# Editing a minibinder against a fungal Nudix hydrolase domain

The target was a Nudix hydrolase domain-containing protein from leotiomyceta: MNPRVGVGVVILNREGKIILGKRKGSHGAGTWAFPGGHLEFGESFESCAVREVLEETGLPIHDVRFLTVTNDVMEAEGKHYITVYVGAIVKDDTAQPQILEPEKCDEWRWISWEDVRLWFDKQVQTEGMETSDDQPRLFIPLLNLFRQRPAFDPRKSYASAQE

The starting design was an 85-residue minibinder: GLTPAQRKFYRKLSVEIAELRKLLAQVSAMGGSPKTKLLKLRAEIALAKAQRKQASVARGEDEEDVLASDFPFGSTTAADIARSQ

The predicted pose of the binder on its target:
């Protein structure tokens, strides 16, 4: 069994917020993740990102850029992914993500990168302890993004383009 | 050659594709209400996903590998969409 390739899409709006979705019905149910999916045979990173975001949220995106990669060994699930993270800009800042697959996703949320980091910090601080059910928990590849790329900030890749 | 398990999964996908095409035809014959447009969009997405899965099986992928393509989320069926009416 070989590692698989996933694409996680960091969608930015004009405020610099990103989108996370609360997972449902599969491994990591109840955790928060970027929209995304498998890189299909013959797809570019851009075509995968545009397709997955449209299918999951209905949002048109543009200006897709490579951001980083994580190596995600998910031992409890018996999974191993190379997750390619790409950034993208939402075409319409007033558009709200739709829950197009409600069997798979409970909620899409625009959230500041600072707040995602706070969720990460809290989750790490309480690792191995009993925690309340209302505390957001991050999907494993998103945890690994913070661990493997501690200086990562998706907004930095778009700062010059906003000028 | 495909294995017996791969052929079984391929046929299962063929049934699902046929059900999704039937649902899509029914929804397309309805009016253009926001609810009907959403059902059509969901059916189109599910159909495209089922067709890509079937192409992957035809290339020799196993059911476990094909179903992993629902990472990070699971899959939607015609029955799921029909229940949302």

The binder's second helix lay against target Arg51, Glu55 and the Leu100–Glu103 loop. The following binder loop placed Phe71, Pro72 and Phe73 among target Arg23, His38, Tyr81, Trp108 and Phe139. All structures and binding effects here were computed rather than measured, so however plausible, they remain predictions. Each mutant was made from, and compared with, the best design so far, called the parent sequence.

## Arg52Tyr

Arg52Tyr was predicted to be very harmful to binding. In helix 2, the arginine had formed a salt bridge with target Glu55 while lying against the like-charged Arg51. The mutant could not be placed reliably, suggesting that the bridge was worth more than any relief from repulsion.

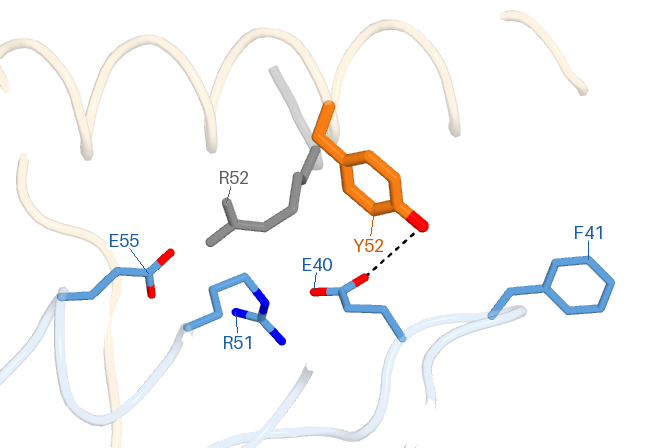
Arg52Tyr, with the old side chain gray, the new one orange, and target Glu40, Phe41, Arg51 and Glu55 blue. The close-ups each come from a single predicted structure, whose polar contacts are dashed; the text counts only contacts that most of the models share.

## Phe9Met

After Phe9Met, the binder was expected to bind tighter, and this became the parent sequence. Neither side chain at this helix 1 position consistently touched the target. Binder Phe71 gained packing against target Gly6, Gly37 and Thr83 while other loop contacts lapsed, but nothing directly explained the benefit.

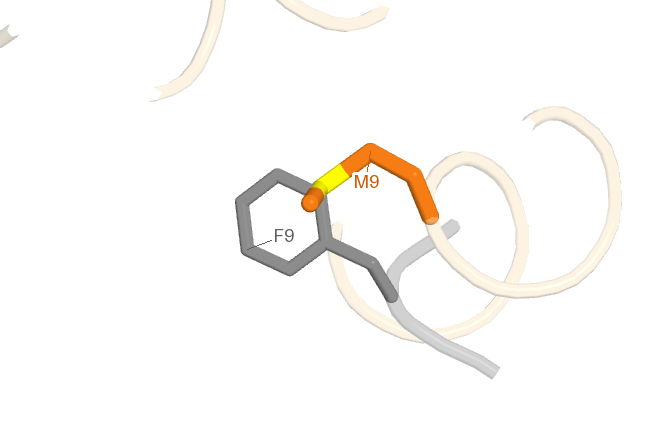
Phe9Met, with no target residue near enough to draw.

## Arg59Lys and Ser84Arg

In simulations, the Arg59Lys/Ser84Arg mutant was predicted to bind far less favorably than the parent sequence. Arg59 in helix 2 had rested against target Phe41, and Ser84 in helix 3 had grazed target Glu103. No dependable arrangement emerged to show which edit was responsible.

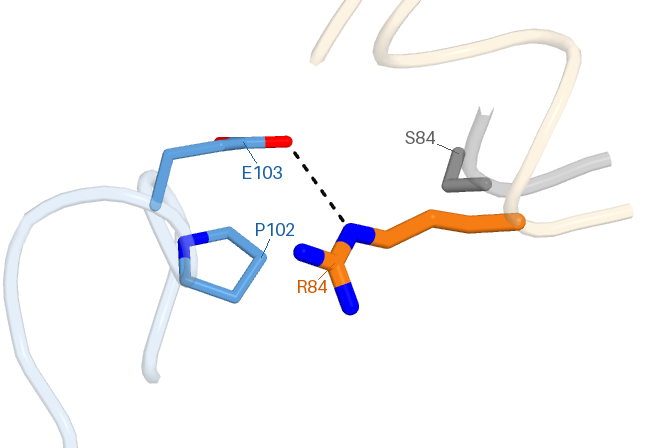
Ser84Arg beside target Pro102 and Glu103.

## Ser69Glu

For Ser69Glu, predicted affinity was lower than the parent sequence's. The loop serine had no stable contact, and glutamate only brushed target His38. Binder Phe73 and Thr76 lost packing against target Ala33 and Glu101, respectively, so the cost may have been a disturbed loop.

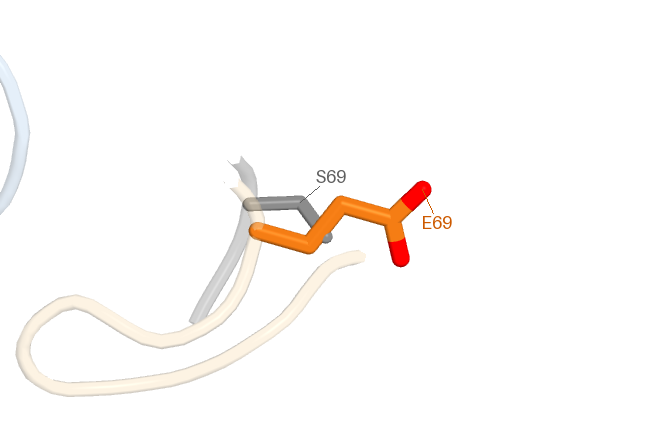
Ser69Glu, with no target residue within drawing range.

## Leu38Ile and Phe71Asn

Together, Leu38Ile and Phe71Asn were harmful to modelled binding. Position 38 in helix 2 stayed peripheral. Phe71 had nestled among target residues including His38, Tyr81, Phe139 and Pro141, whereas asparagine held no lasting contact and the binder shifted. Losing the ring from this largely nonpolar patch was the likelier cause, though it was not isolated.

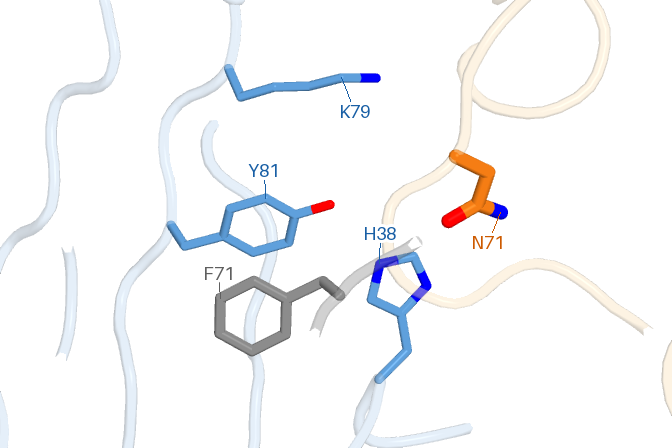
Phe71Asn near target His38, Lys79 and Tyr81, with the old binder overlaid on the new pose.

## Leu38Glu and Phe73Tyr

After Leu38Glu and Phe73Tyr, the binder was predicted to bind more loosely. Binder Glu38 hardly reached the target. In the loop, Tyr73 kept target Arg23 and Lys104 but lost Gly21, Ala33, Cys105 and Trp108. Perhaps the hydroxyl fitted that pocket poorly, although the new charge at 38 could also have contributed.

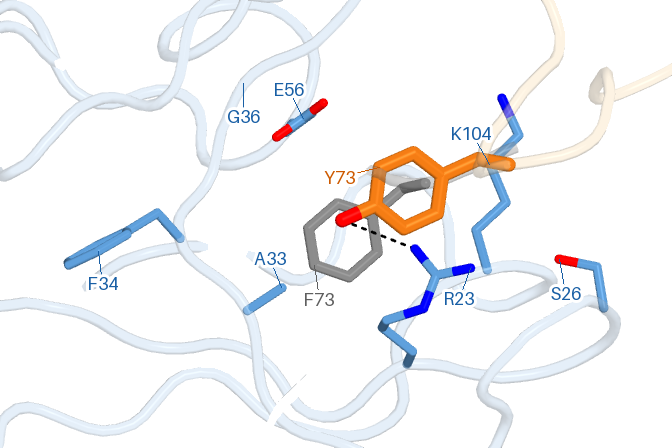
Phe73Tyr among target residues including Arg23, Ala33, Glu56 and Lys104.

## Glu64Phe and Asp80Glu

The Glu64Phe/Asp80Glu mutant was computed to bind more favorably than the parent sequence, and both edits were carried forward. Loop position 64 exchanged a backbone hydrogen bond to target Arg4 for packing against it, a pairing that suits aromatic rings. In helix 3, Glu80 stayed against target Glu103 and added a salt bridge to Lys104, plausibly through its longer reach.

Binder Asp70 also gained hydrogen bonds to target Arg23 and Ser26, while binder Asp65 lost its bridge to Arg4. Either edit, or both, could have supplied the gain.

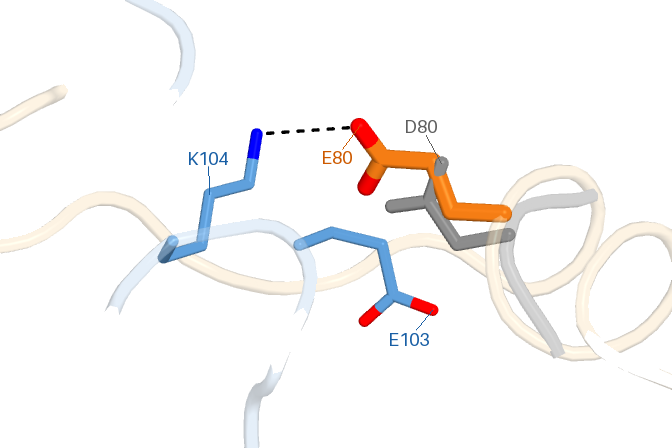
Asp80Glu beside target Glu103 and Lys104.

## Asp70Met and Ser75Gln

With Asp70Met and Ser75Gln, computed affinity was far lower than the parent sequence's. Of these loop residues, Ser75 had only skimmed the target, but Asp70 had hydrogen-bonded to target Arg23, Ser26 and His27 and paired with Lys79. Methionine could not replace the carboxylate's interactions, which may explain why no convincing complex formed.

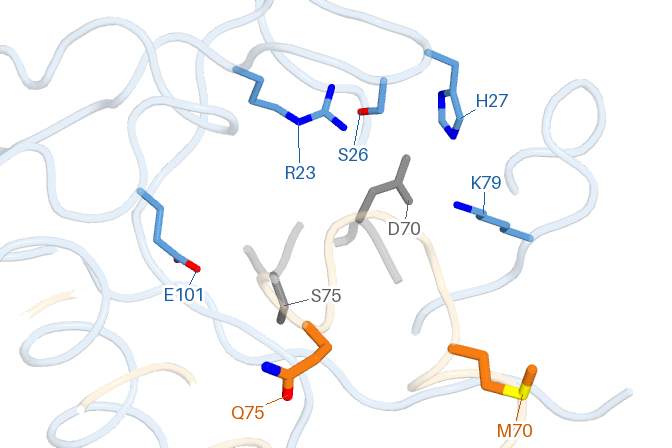
Asp70Met and Ser75Gln laid onto the earlier pose, with target Arg23, Ser26, His27, Lys79 and Glu101.

## Ser69Ala and Pro72Trp

Ser69Ala with Pro72Trp was predicted to harm binding. Alanine replaced a hydrogen bond to target His38 with packing. Tryptophan reached target Gly6, Gly37, Tyr81 and Thr83 but gave up proline's contact with Phe139, and binder Asp70 lost its links to target Arg23, Ser26 and Lys79. The extra packing apparently did not repay those losses.

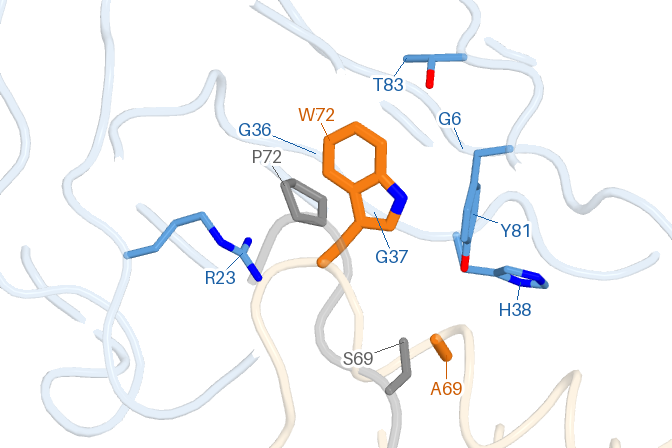
Pro72Trp and Ser69Ala with target residues including Arg23, Gly36, His38 and Tyr81.

## Phe73Val and Ile81Leu

After Phe73Val and Ile81Leu, the binder was expected to bind much more loosely. Valine retained none of the ring's packing around target Cys105 and Trp108, and position 81 in helix 3 lost a marginal contact with target Glu103. The binder moved, probably because valine was too short to anchor the loop, though the edits were not separated.

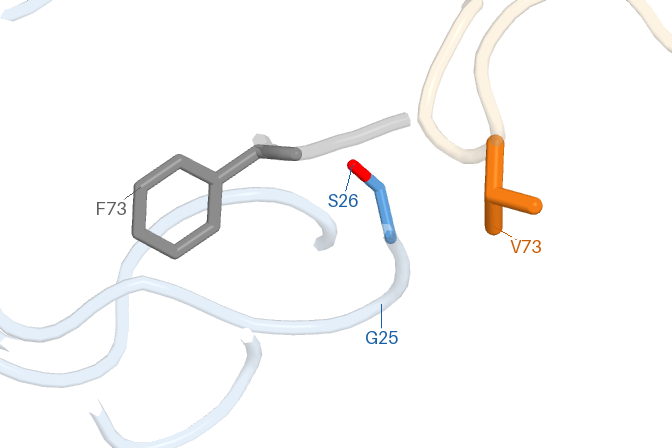
Phe73Val near target Gly25 and Ser26, with the old binder overlaid on the new pose.

## Phe64Asp and Pro72Phe

In simulations, the Phe64Asp/Pro72Phe mutant was predicted to bind less favorably than the parent sequence. Position 64 went from packing against target Arg4 back to a backbone hydrogen bond. Phe72, like tryptophan before it, gained target Gly6 and Gly37 but lost Phe139. Losing either the ring at 64 or proline's backbone rigidity could have mattered.

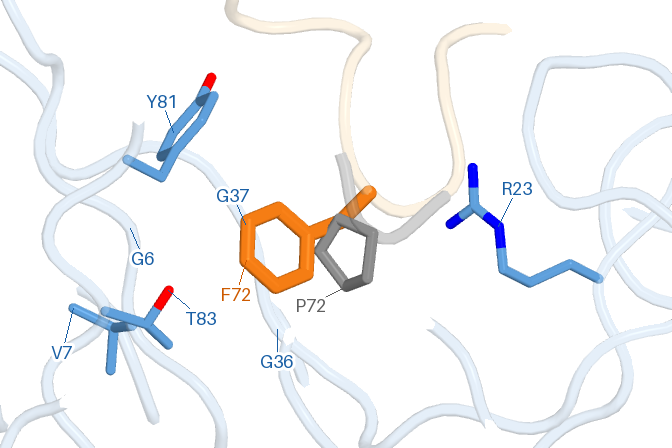
Pro72Phe with target residues including Gly6, Arg23, Gly36 and Gly37.

## Thr76Glu

Predicted affinity was higher for Thr76Glu, which became the parent sequence. The loop threonine had hydrogen-bonded to target Glu101. Glutamate instead lay against target Glu101 and Glu103 and hydrogen-bonded to the Glu103 backbone.

An acid among acids might seem unpromising, but a backbone NH can donate to a carboxylate whatever its own side chain carries. That bond, with new packing of binder Ile45 against target Leu100 and binder Arg52 against target Glu40, may have outweighed binder Arg42's lost contacts with Leu100 and Glu103.

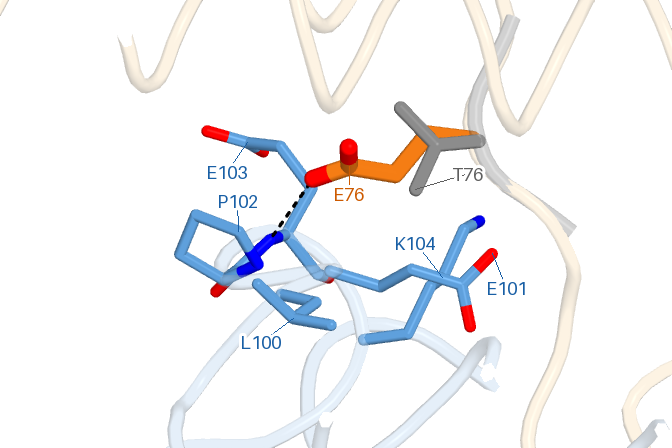
Thr76Glu beside the target segment from Leu100 to Lys104.

## Glu61Met and Glu80Tyr

Glu61Met with Glu80Tyr was very harmful to computed binding. Loop residue Glu61 had leaned on target Phe41, and Glu80 had paired with target Lys104. Losing that salt bridge was one possible cause, but the mutant's placement was too uncertain to interpret.

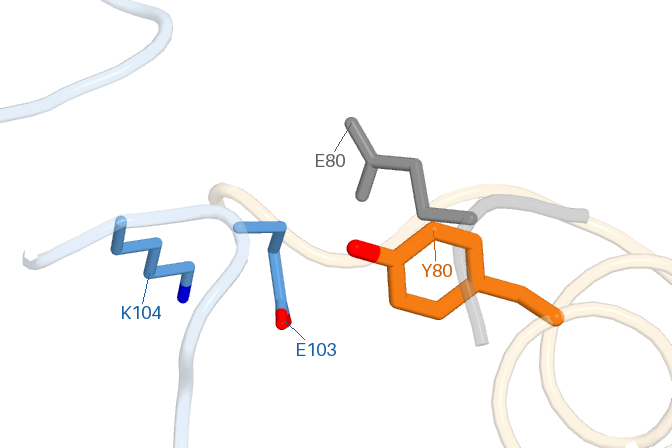
Glu80Tyr beside target Glu103 and Lys104.

## Asp70Glu and Pro72Leu

After Asp70Glu and Pro72Leu, the binder was predicted to bind far more loosely. The longer acid traded salt bridges with target Arg23 and Lys79 for one with Lys104. Leucine kept proline's contacts with target Arg23, Gly36 and Phe139. The redirected charge offered one explanation, and a more flexible loop another.

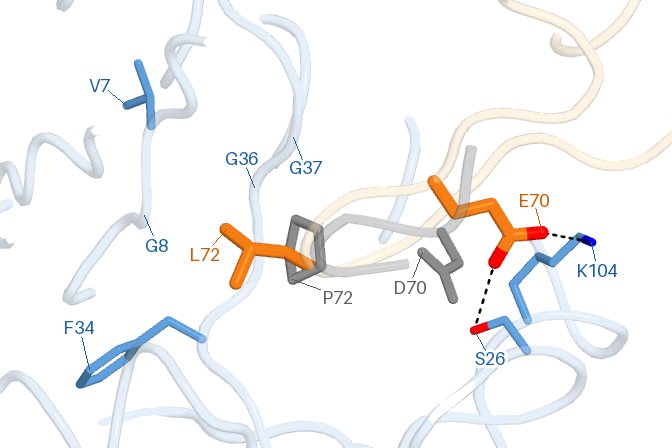
Pro72Leu and Asp70Glu with target residues including Ser26, Phe34, Gly36 and Lys104.

## Phe71Asp

The Phe71Asp mutant was expected to bind far less favorably than the parent sequence. Packing against target Gly6, Tyr81, Thr83, Phe139 and Pro141 gave way to glancing contacts, and the binder changed position. This single edit supported what the asparagine mutant had suggested: small polar side chains suited this patch poorly.

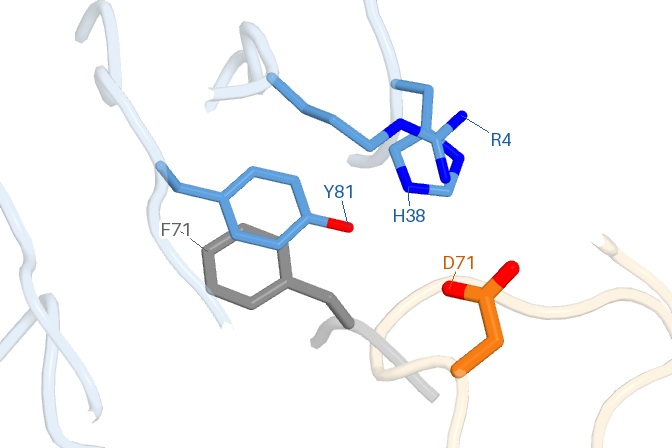
Phe71Asp near target Arg4, His38 and Tyr81, with the old binder overlaid on the new pose.

## The resulting design

The best design carried Phe9Met, Glu64Phe, Thr76Glu and Asp80Glu. Its interface was confidently modelled, and its predicted binding was far better than the starting design's.

Its sequence was: GLTPAQRKMYRKLSVEIAELRKLLAQVSAMGGSPKTKLLKLRAEIALAKAQRKQASVARGEDEFDVLASDFPFGSETAAEIARSQ

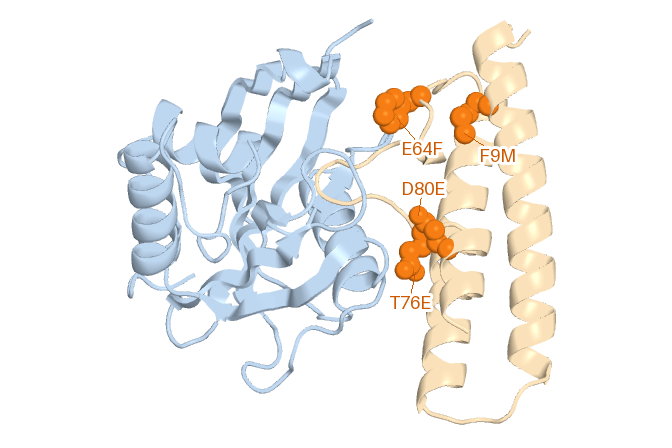
The final complex, with the target pale blue, the binder pale orange and the changed side chains as orange spheres.

## What this target wants

The predictions favored a binder loop built around Asp70, Phe71, Pro72 and Phe73. The short acid bridged target Arg23 and Lys79, the first ring met target Tyr81 and Phe139, and the second met target Cys105 and Trp108. Every mutant that altered this stretch fared worse, although only position 71 was edited alone.

Around that core, they favored binder Arg52 opposite target Glu40 and Glu55, and binder Glu76 reaching the target Glu103 backbone. Binder Phe64 and Glu80, facing target Arg4 and Lys104, were favored as a pair, and binder Met9 helped without a steady contact.

On these predictions, the clearest things to avoid were a small polar residue at 71 and trading away the arginine at 52. Paired edits also argued against lengthening or neutralizing Asp70, enlarging Pro72, and shrinking or hydroxylating Phe73.